# Mutating a minibinder against bacterial single-stranded DNA-binding protein

The starting design was a 72-residue, three-helix minibinder lying across the strands of a bacterial single-stranded DNA-binding protein.

Target sequence: MAGSVNKVILIGNLGKDPEIRVLENGTKLARFSIATSENYTDKTTGERRDITDWHNIVVWRGLADVVEKYLTKGQKVYIEGKLKTRSWQDEAGATKYSTEVVADNMTMLSSKSENTNSSKQPDFNTGNTPEKPKPMSGGLSEDDDDDLPF

Starting binder: SPEESEEEALALFFMAGTLLDYLLERGDSPEIRRAERAFRELSRAIGRGADEETVERKFDRFVRAFDRAERQ

This is the structural model for those sequences.
Amino acid sequence: MAGSVNKVILIGNLGKDPEIRVLENGTKLARFSIATSENYTDKTTGERRDITDWHNIVVWRGLADVVEKYLTKGQKVYIEGKLKTRSWQDEAGATKYSTEVVADNMTMLSSKSENTNSSKQPDFNTGNTPEKPKPMSGGLSEDDDDDLPF
Amino acid sequence: SPEESEEEALALFFMAGTLLDYLLERGDSPEIRRAERAFRELSRAIGRGADEETVERKFDRFVRAFDRAERQ
Repeated sequence: MAGSVNKVILIGNLGKDPEIRVLENGTKLARFSIATSENYTDKTTGERRDITDWHNIVVWRGLADVVEKYLTKGQKVYIEGKLKTRSWQDEAGATKYSTEVVADNMTMLSSKSENTNSSKQPDFNTGNTPEKPKPMSGGLSEDDDDDLPF
Repeated sequence: SPEESEEEALALFFMAGTLLDYLLERGDSPEIRRAERAFRELSRAIGRGADEETVERKFDRFVRAFDRAERQ
């Protein structure tokens, strides 16, 4: 079928360290998820709402090497790839679906996470509660109505 | 935990599917058909909620079939 396009472009932050598999023949695969967030105001209630979507990413071979060596929880990446939906039948005969991104290009955008809201890694093994950061004087750009950075 | 097992099983399923897609782009051969059968067995194990050990065994069987097909 000519004329189809299947292309995904994402920028987001990892939610946890990637899962790595090395097969007996040396082939490497990696899987991780990244979060994208969108903020809007509900027109009826005036409330600010954050919507976070999680996207599962699979890479293999050379990209999986980069993921294993360099990618950890919280880091921001640029991803290009394709949507892939796989289906299976459960015991009742119902078809189940899952969709992930198979990436063919990746660029690391942050070595220390440019998440400006952040963060103090709240998932320290001590259960540390994040403390509010002190307001900084001299903000370079004004935060305004929509607060998610960038 | 049951949630982590389901997530791991789905990860193996997608990894295997990615490898199978690569094989299918190369054509059709007895080795590729054998890899497809192994993938379907993994898919069935996922569908019936098989335990982690069973899913891993089906994944490993698929990997061996993939390796043979790739060498062709």

Helix 1 made most of the contacts, running past the target's Arg21, Leu29, Trp60, Arg86 and Trp88. Helix 2 also reached Trp88, while helix 3 met the target's Leu23, Asn25 and Arg61. Each mutant was built on, and compared with, the best design so far, called the reference. All structures and outcomes here were computed, and none came from an assay.

## p.Met15Tyr

The p.Met15Tyr change was predicted to help binding. In helix 1, methionine had rested on the target's Arg21, Leu29 and Ala30. Tyrosine kept the first two and traded Ala30 for Arg31 and Val58, suggesting that a broad ring covered this surface better. This mutant became the reference.

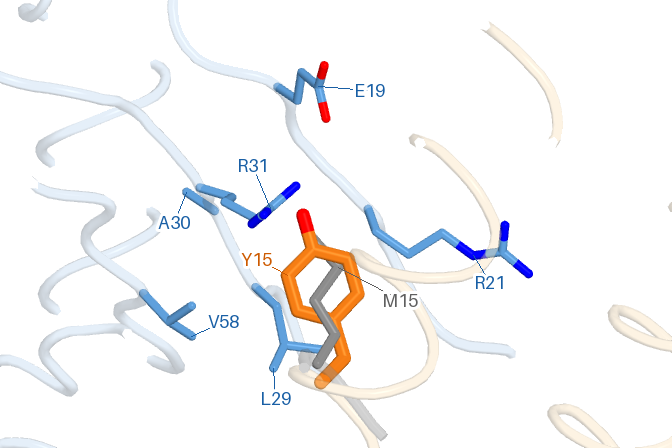
The p.Met15Tyr site, with the old side chain gray, the new one orange, and target residues including Arg21, Leu29, Arg31 and Val58 blue. Only one of the repeated predictions is pictured each time, with dashes for its possible hydrogen bonds; a bond that most other predictions lack is treated as absent in the text.

## p.Glu4Ala

The p.Glu4Ala mutant's predicted affinity sank far below the reference. Neither residue, near the start of helix 1, made steady contact with the target. Only small changes appeared elsewhere, so the contacts left this drop unexplained.

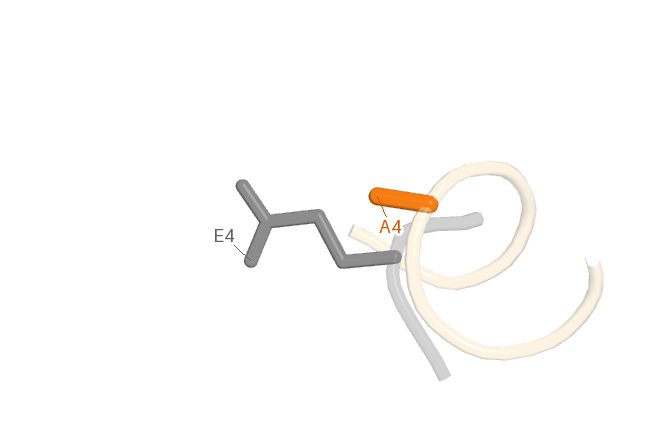
The p.Glu4Ala site, with no target residue close enough to draw.

## p.Asp67His

With p.Asp67His, computed binding went sharply down. The helix 3 aspartate had hydrogen-bonded to the target's Asn25, whereas histidine lay against Glu24 and Asn25 without that bond. The binder also shifted, separating its Ala11 from the target's Arg31, so the ring may have been awkward to accommodate.

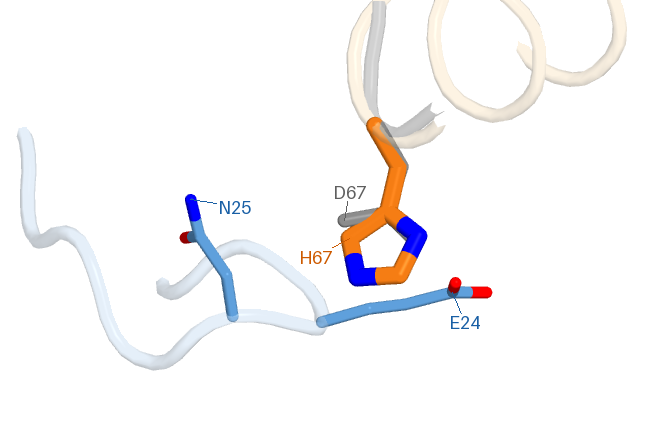
p.Asp67His beside target Glu24 and Asn25, with the old binder overlaid on the new pose.

## p.Phe66Met

For the binder carrying p.Phe66Met, association was disfavored in the prediction. Phenylalanine in helix 3 had only grazed the target's Asn25 and Trp60, and methionine brushed Asn25 alone. Helix 1 lost some packing too, hinting that the ring supported neighboring residues.

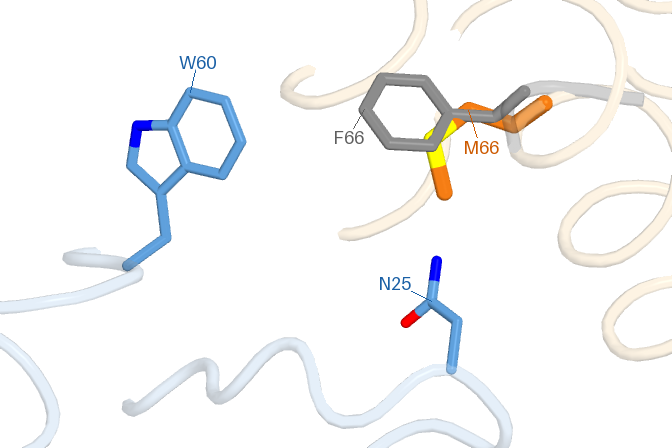
p.Phe66Met near target Asn25 and Trp60.

## p.Phe14Tyr

The p.Phe14Tyr interface was predicted to bind much worse. Phenylalanine in helix 1 had nestled among the target's Lys84, Arg86, Ser98, Thr99 and Glu100. Tyrosine kept most of these, exchanging Thr99 for Val58. Its hydroxyl gained no hydrogen bond and may have been costly to bury.

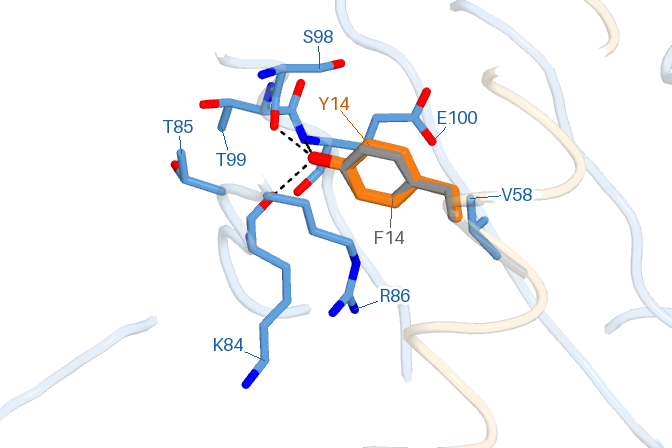
p.Phe14Tyr among target residues including Val58, Lys84, Arg86, Thr99 and Glu100.

## p.Val63Leu

The p.Val63Leu change badly hurt predicted binding. Valine in helix 3 had sat against the target's Leu23, but the mutant could not be placed reliably on the target. Leucine is also hydrophobic, so its extra length or different branching was the likelier problem.

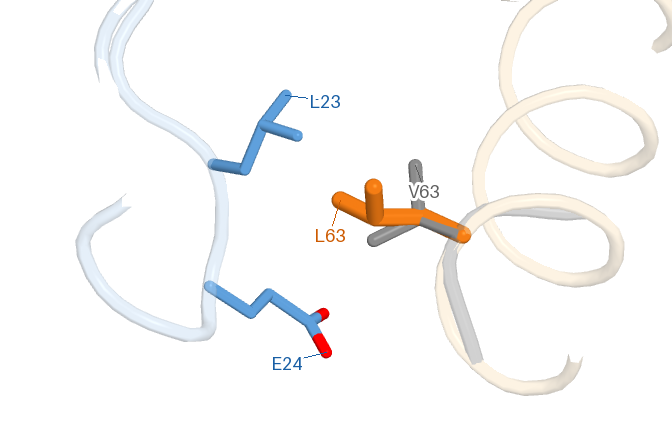
p.Val63Leu near target Leu23 and Glu24, overlaid on the earlier design's pose.

## p.Thr18Asp

Modelled affinity for p.Thr18Asp fell well below the reference. Threonine in helix 1 had lightly touched the target's Val58, Trp60, Arg86 and Val102. Aspartate leaned on Trp60 and formed a salt bridge with Arg86, but stripping water from a charge in these partly hydrophobic surroundings may have cost more than the bridge returned.

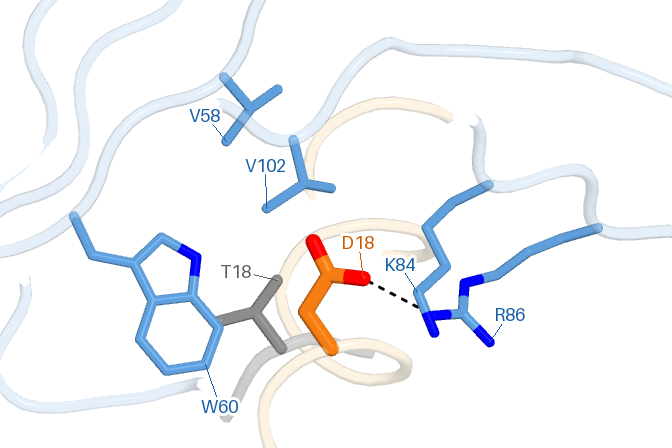
p.Thr18Asp with target Val58, Trp60, Arg86 and Val102.

## p.Phe14Thr

With p.Phe14Thr, predicted binding dropped steeply. Threonine hydrogen-bonded to the target's Ser98 and touched Glu100, but lost the ring's contacts with Lys84, Arg86 and Thr99. The binder adopted a different pose, as though it had lost an anchor.

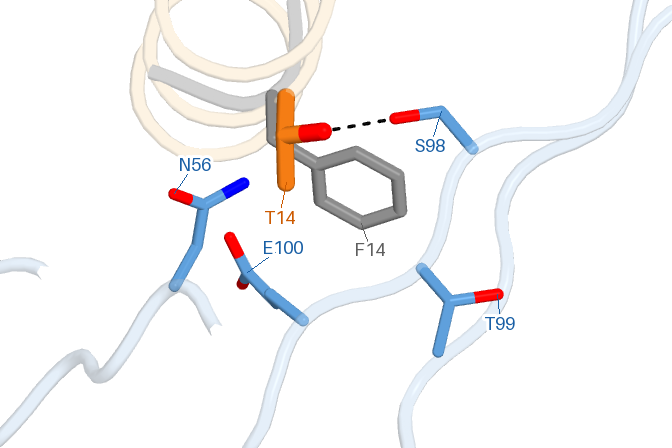
p.Phe14Thr near target Ser98, Thr99 and Glu100, with the old binder overlaid on the new pose.

## p.Asp21His

Association of the p.Asp21His binder was computed to be strongly disfavored. The helix 1 aspartate had formed salt bridges with the target's Lys84 and Arg86. Histidine offered no negative charge to replace it, and no dependable pose emerged.

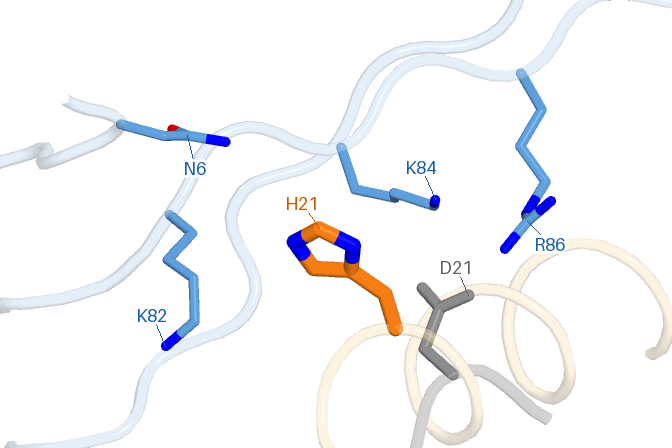
p.Asp21His near target Lys82, Lys84 and Arg86.

## p.Ala11Ile

The p.Ala11Ile mutant was predicted to bind better. In helix 1, alanine had touched only the target's Arg31, while isoleucine also reached Glu19. One turn along, the binder's Tyr15 gained a hydrogen bond to Glu19 and packing against Glu19 and Ala30. The larger side chain probably filled spare room and helped seat its neighbor. The new reference carried Ile11 and Tyr15.

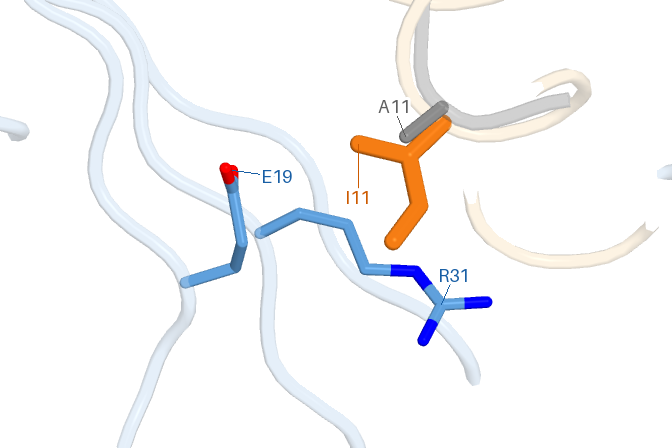
p.Ala11Ile beside target Glu19 and Arg31.

## p.Asp21Ile

The p.Asp21Ile change was very damaging to predicted binding. A hydrocarbon side chain could not reproduce the salt bridges to the target's Lys84 and Arg86, and the binder's placement became uncertain. As with histidine, the missing charge was a plausible cause.

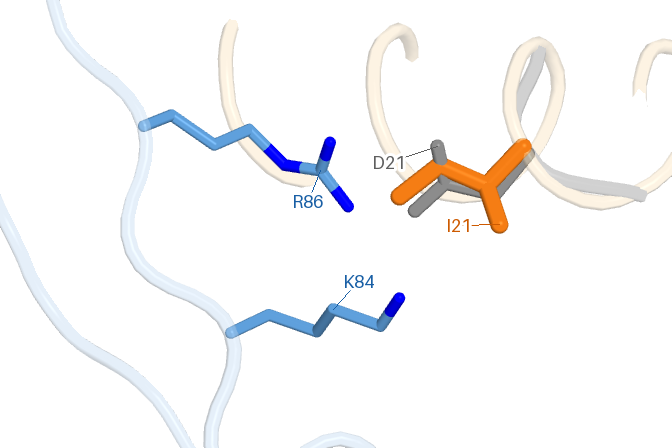
p.Asp21Ile near target Lys84 and Arg86, overlaid on the earlier design's pose.

## p.Tyr15Met

Computed affinity for p.Tyr15Met fell below the reference. Methionine retained the target's Arg21, Leu29 and Ala30, but gave up packing on Glu19, Arg31 and Val58, along with hydrogen bonds to Glu19 and the Arg31 backbone. This reversal showed that tyrosine still contributed with Ile11 present.

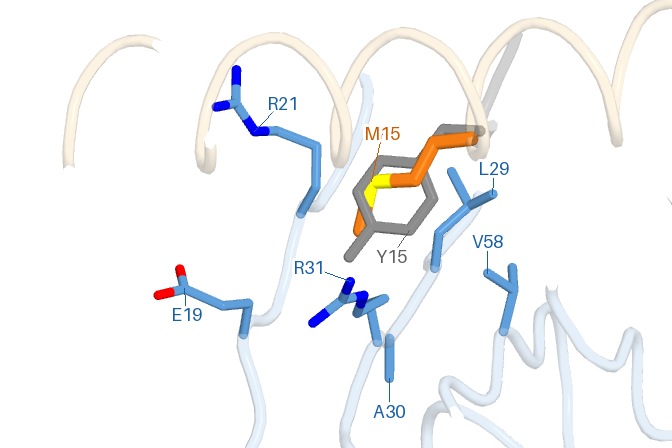
p.Tyr15Met with target Glu19, Arg21, Leu29, Ala30, Arg31 and Val58.

## p.Ser43Ala

With p.Ser43Ala, predicted binding stayed about flat. Serine in helix 2 had skimmed the target's Ser87 and Trp88, and alanine skimmed only Trp88. The hydroxyl apparently added little, and the reference was kept.

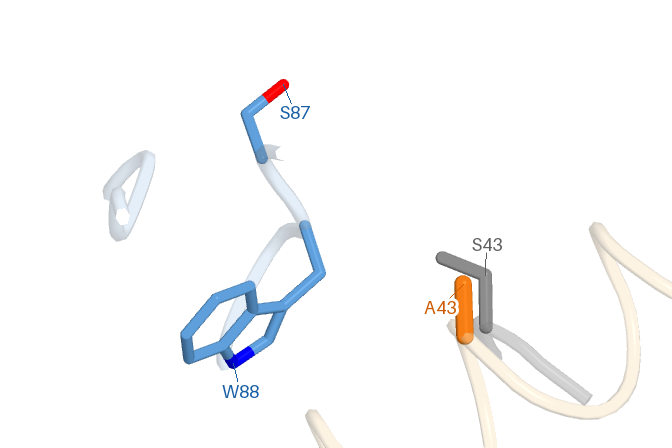
p.Ser43Ala near target Ser87 and Trp88.

## p.Asp67Ile

For the p.Asp67Ile binder, modelled association was favored over the reference. Isoleucine gave up the hydrogen bond to the target's Asn25 and packed against Glu24 and Asn25, while the binder's Tyr22 gained a hydrogen bond to the target's Arg61.

Removing a negative charge near Glu24 may have helped. However, histidine had done that too, and touched the same residues in an earlier background, so side-chain shape probably mattered. Ile67 joined Ile11 and Tyr15 in the reference.

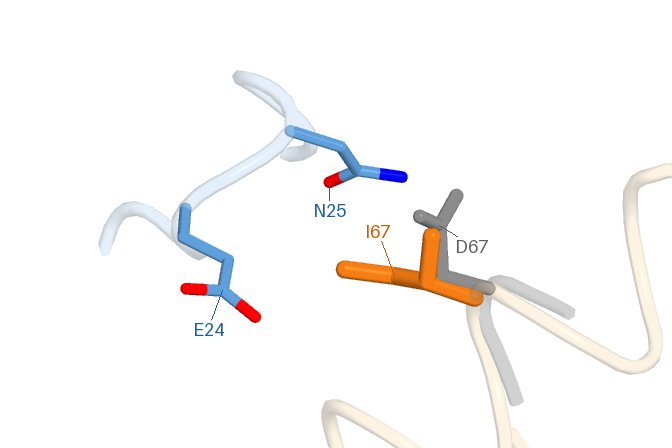
p.Asp67Ile beside target Glu24 and Asn25.

## p.Phe14Lys

The p.Phe14Lys mutant was expected to bind far worse. It had no trustworthy pose from which to read contacts. Lysine removed the ring and would have brought positive charge near the target's Lys84 and Arg86. Like tyrosine and threonine, it was more polar than this site seemed to accept.

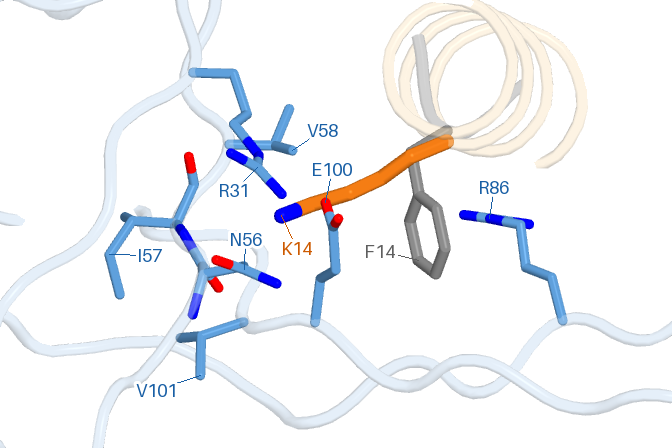
p.Phe14Lys near target Arg31, Val58, Arg86 and Glu100, overlaid on the earlier design's pose.

## p.Ser43Arg

The p.Ser43Arg change was roughly neutral for predicted binding. Arginine lay against the target's Trp88, which serine had barely reached, yet the added contact brought no clear benefit. The position seemed tolerant, and serine stayed.

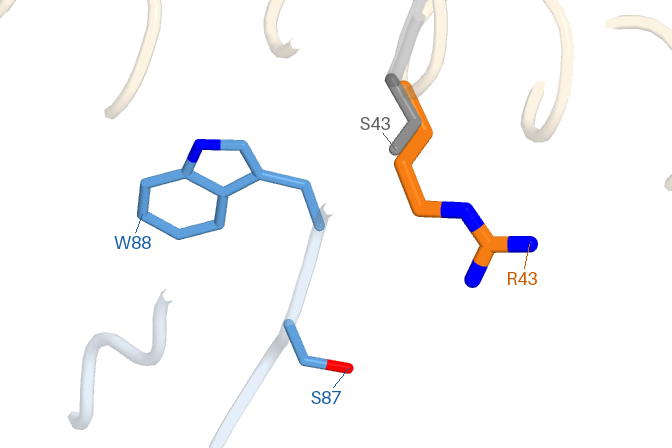
p.Ser43Arg near target Ser87 and Trp88.

## p.Asp21Pro

Predicted affinity for p.Asp21Pro ended up far below the reference. Proline lost the salt bridges to the target's Lys84 and Arg86, making only glancing contact with the latter. New interactions from the binder's Thr18 and Arg64 did not compensate. Proline can distort a helix, but lost charge was the feature common to every substitution here.

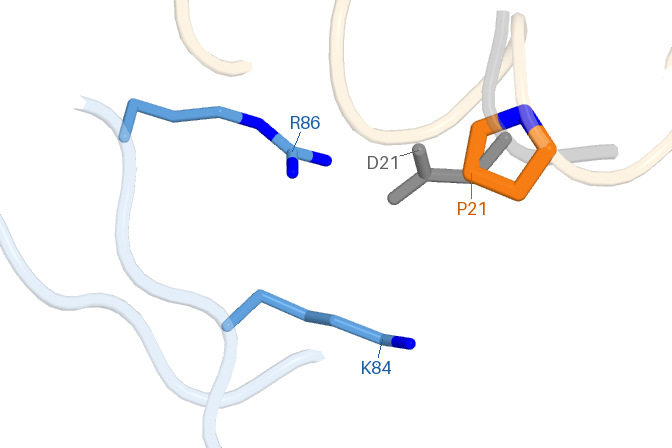
p.Asp21Pro near target Lys84 and Arg86.

## What this target wants from a binder

The best design combined p.Ala11Ile, p.Met15Tyr and p.Asp67Ile. It had a confidently modelled interface and was predicted to bind far better than the starting design.

Final binder: SPEESEEEALILFFYAGTLLDYLLERGDSPEIRRAERAFRELSRAIGRGADEETVERKFDRFVRAFIRAERQ

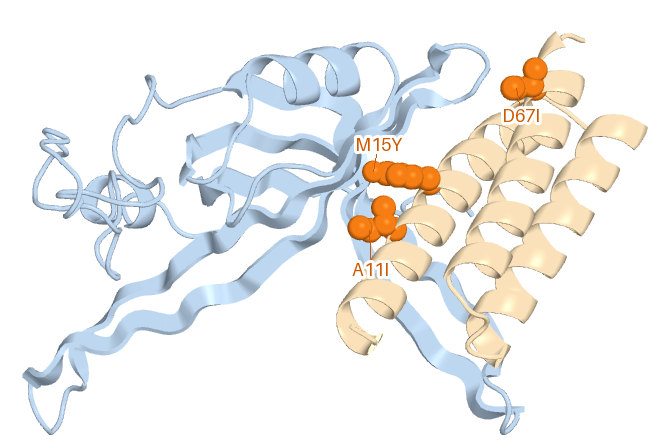
The final complex, with the target pale blue, the binder pale orange and side chains that differ from the start shown as orange spheres.

The predictions favored an interface carried by helix 1. Binder position 14 needed phenylalanine against the target's Arg86 and Ser98 to Glu100, and position 21 needed aspartate's negative charge facing Lys84 and Arg86. Tyrosine at 15 supplied broad packing and hydrogen bonds to the backbone of the target's Glu19 and Arg31, with isoleucine at 11 filling in alongside.

On helix 3, the predictions favored compact valine at 63 against the target's Leu23, phenylalanine at 66, and isoleucine at 67 against Glu24 and Asn25. Position 43 in helix 2 accepted both small and long side chains.

The changes to avoid were more polar residues at binder position 14, loss of the charge at 21, aspartate at 18, leucine at 63 and histidine at 67. The binder's Glu4 was also worth keeping, for reasons the contacts did not reveal. A new salt bridge or hydrogen bond was not enough by itself: every predicted gain came with a largely hydrophobic side chain reaching more of the target's surface.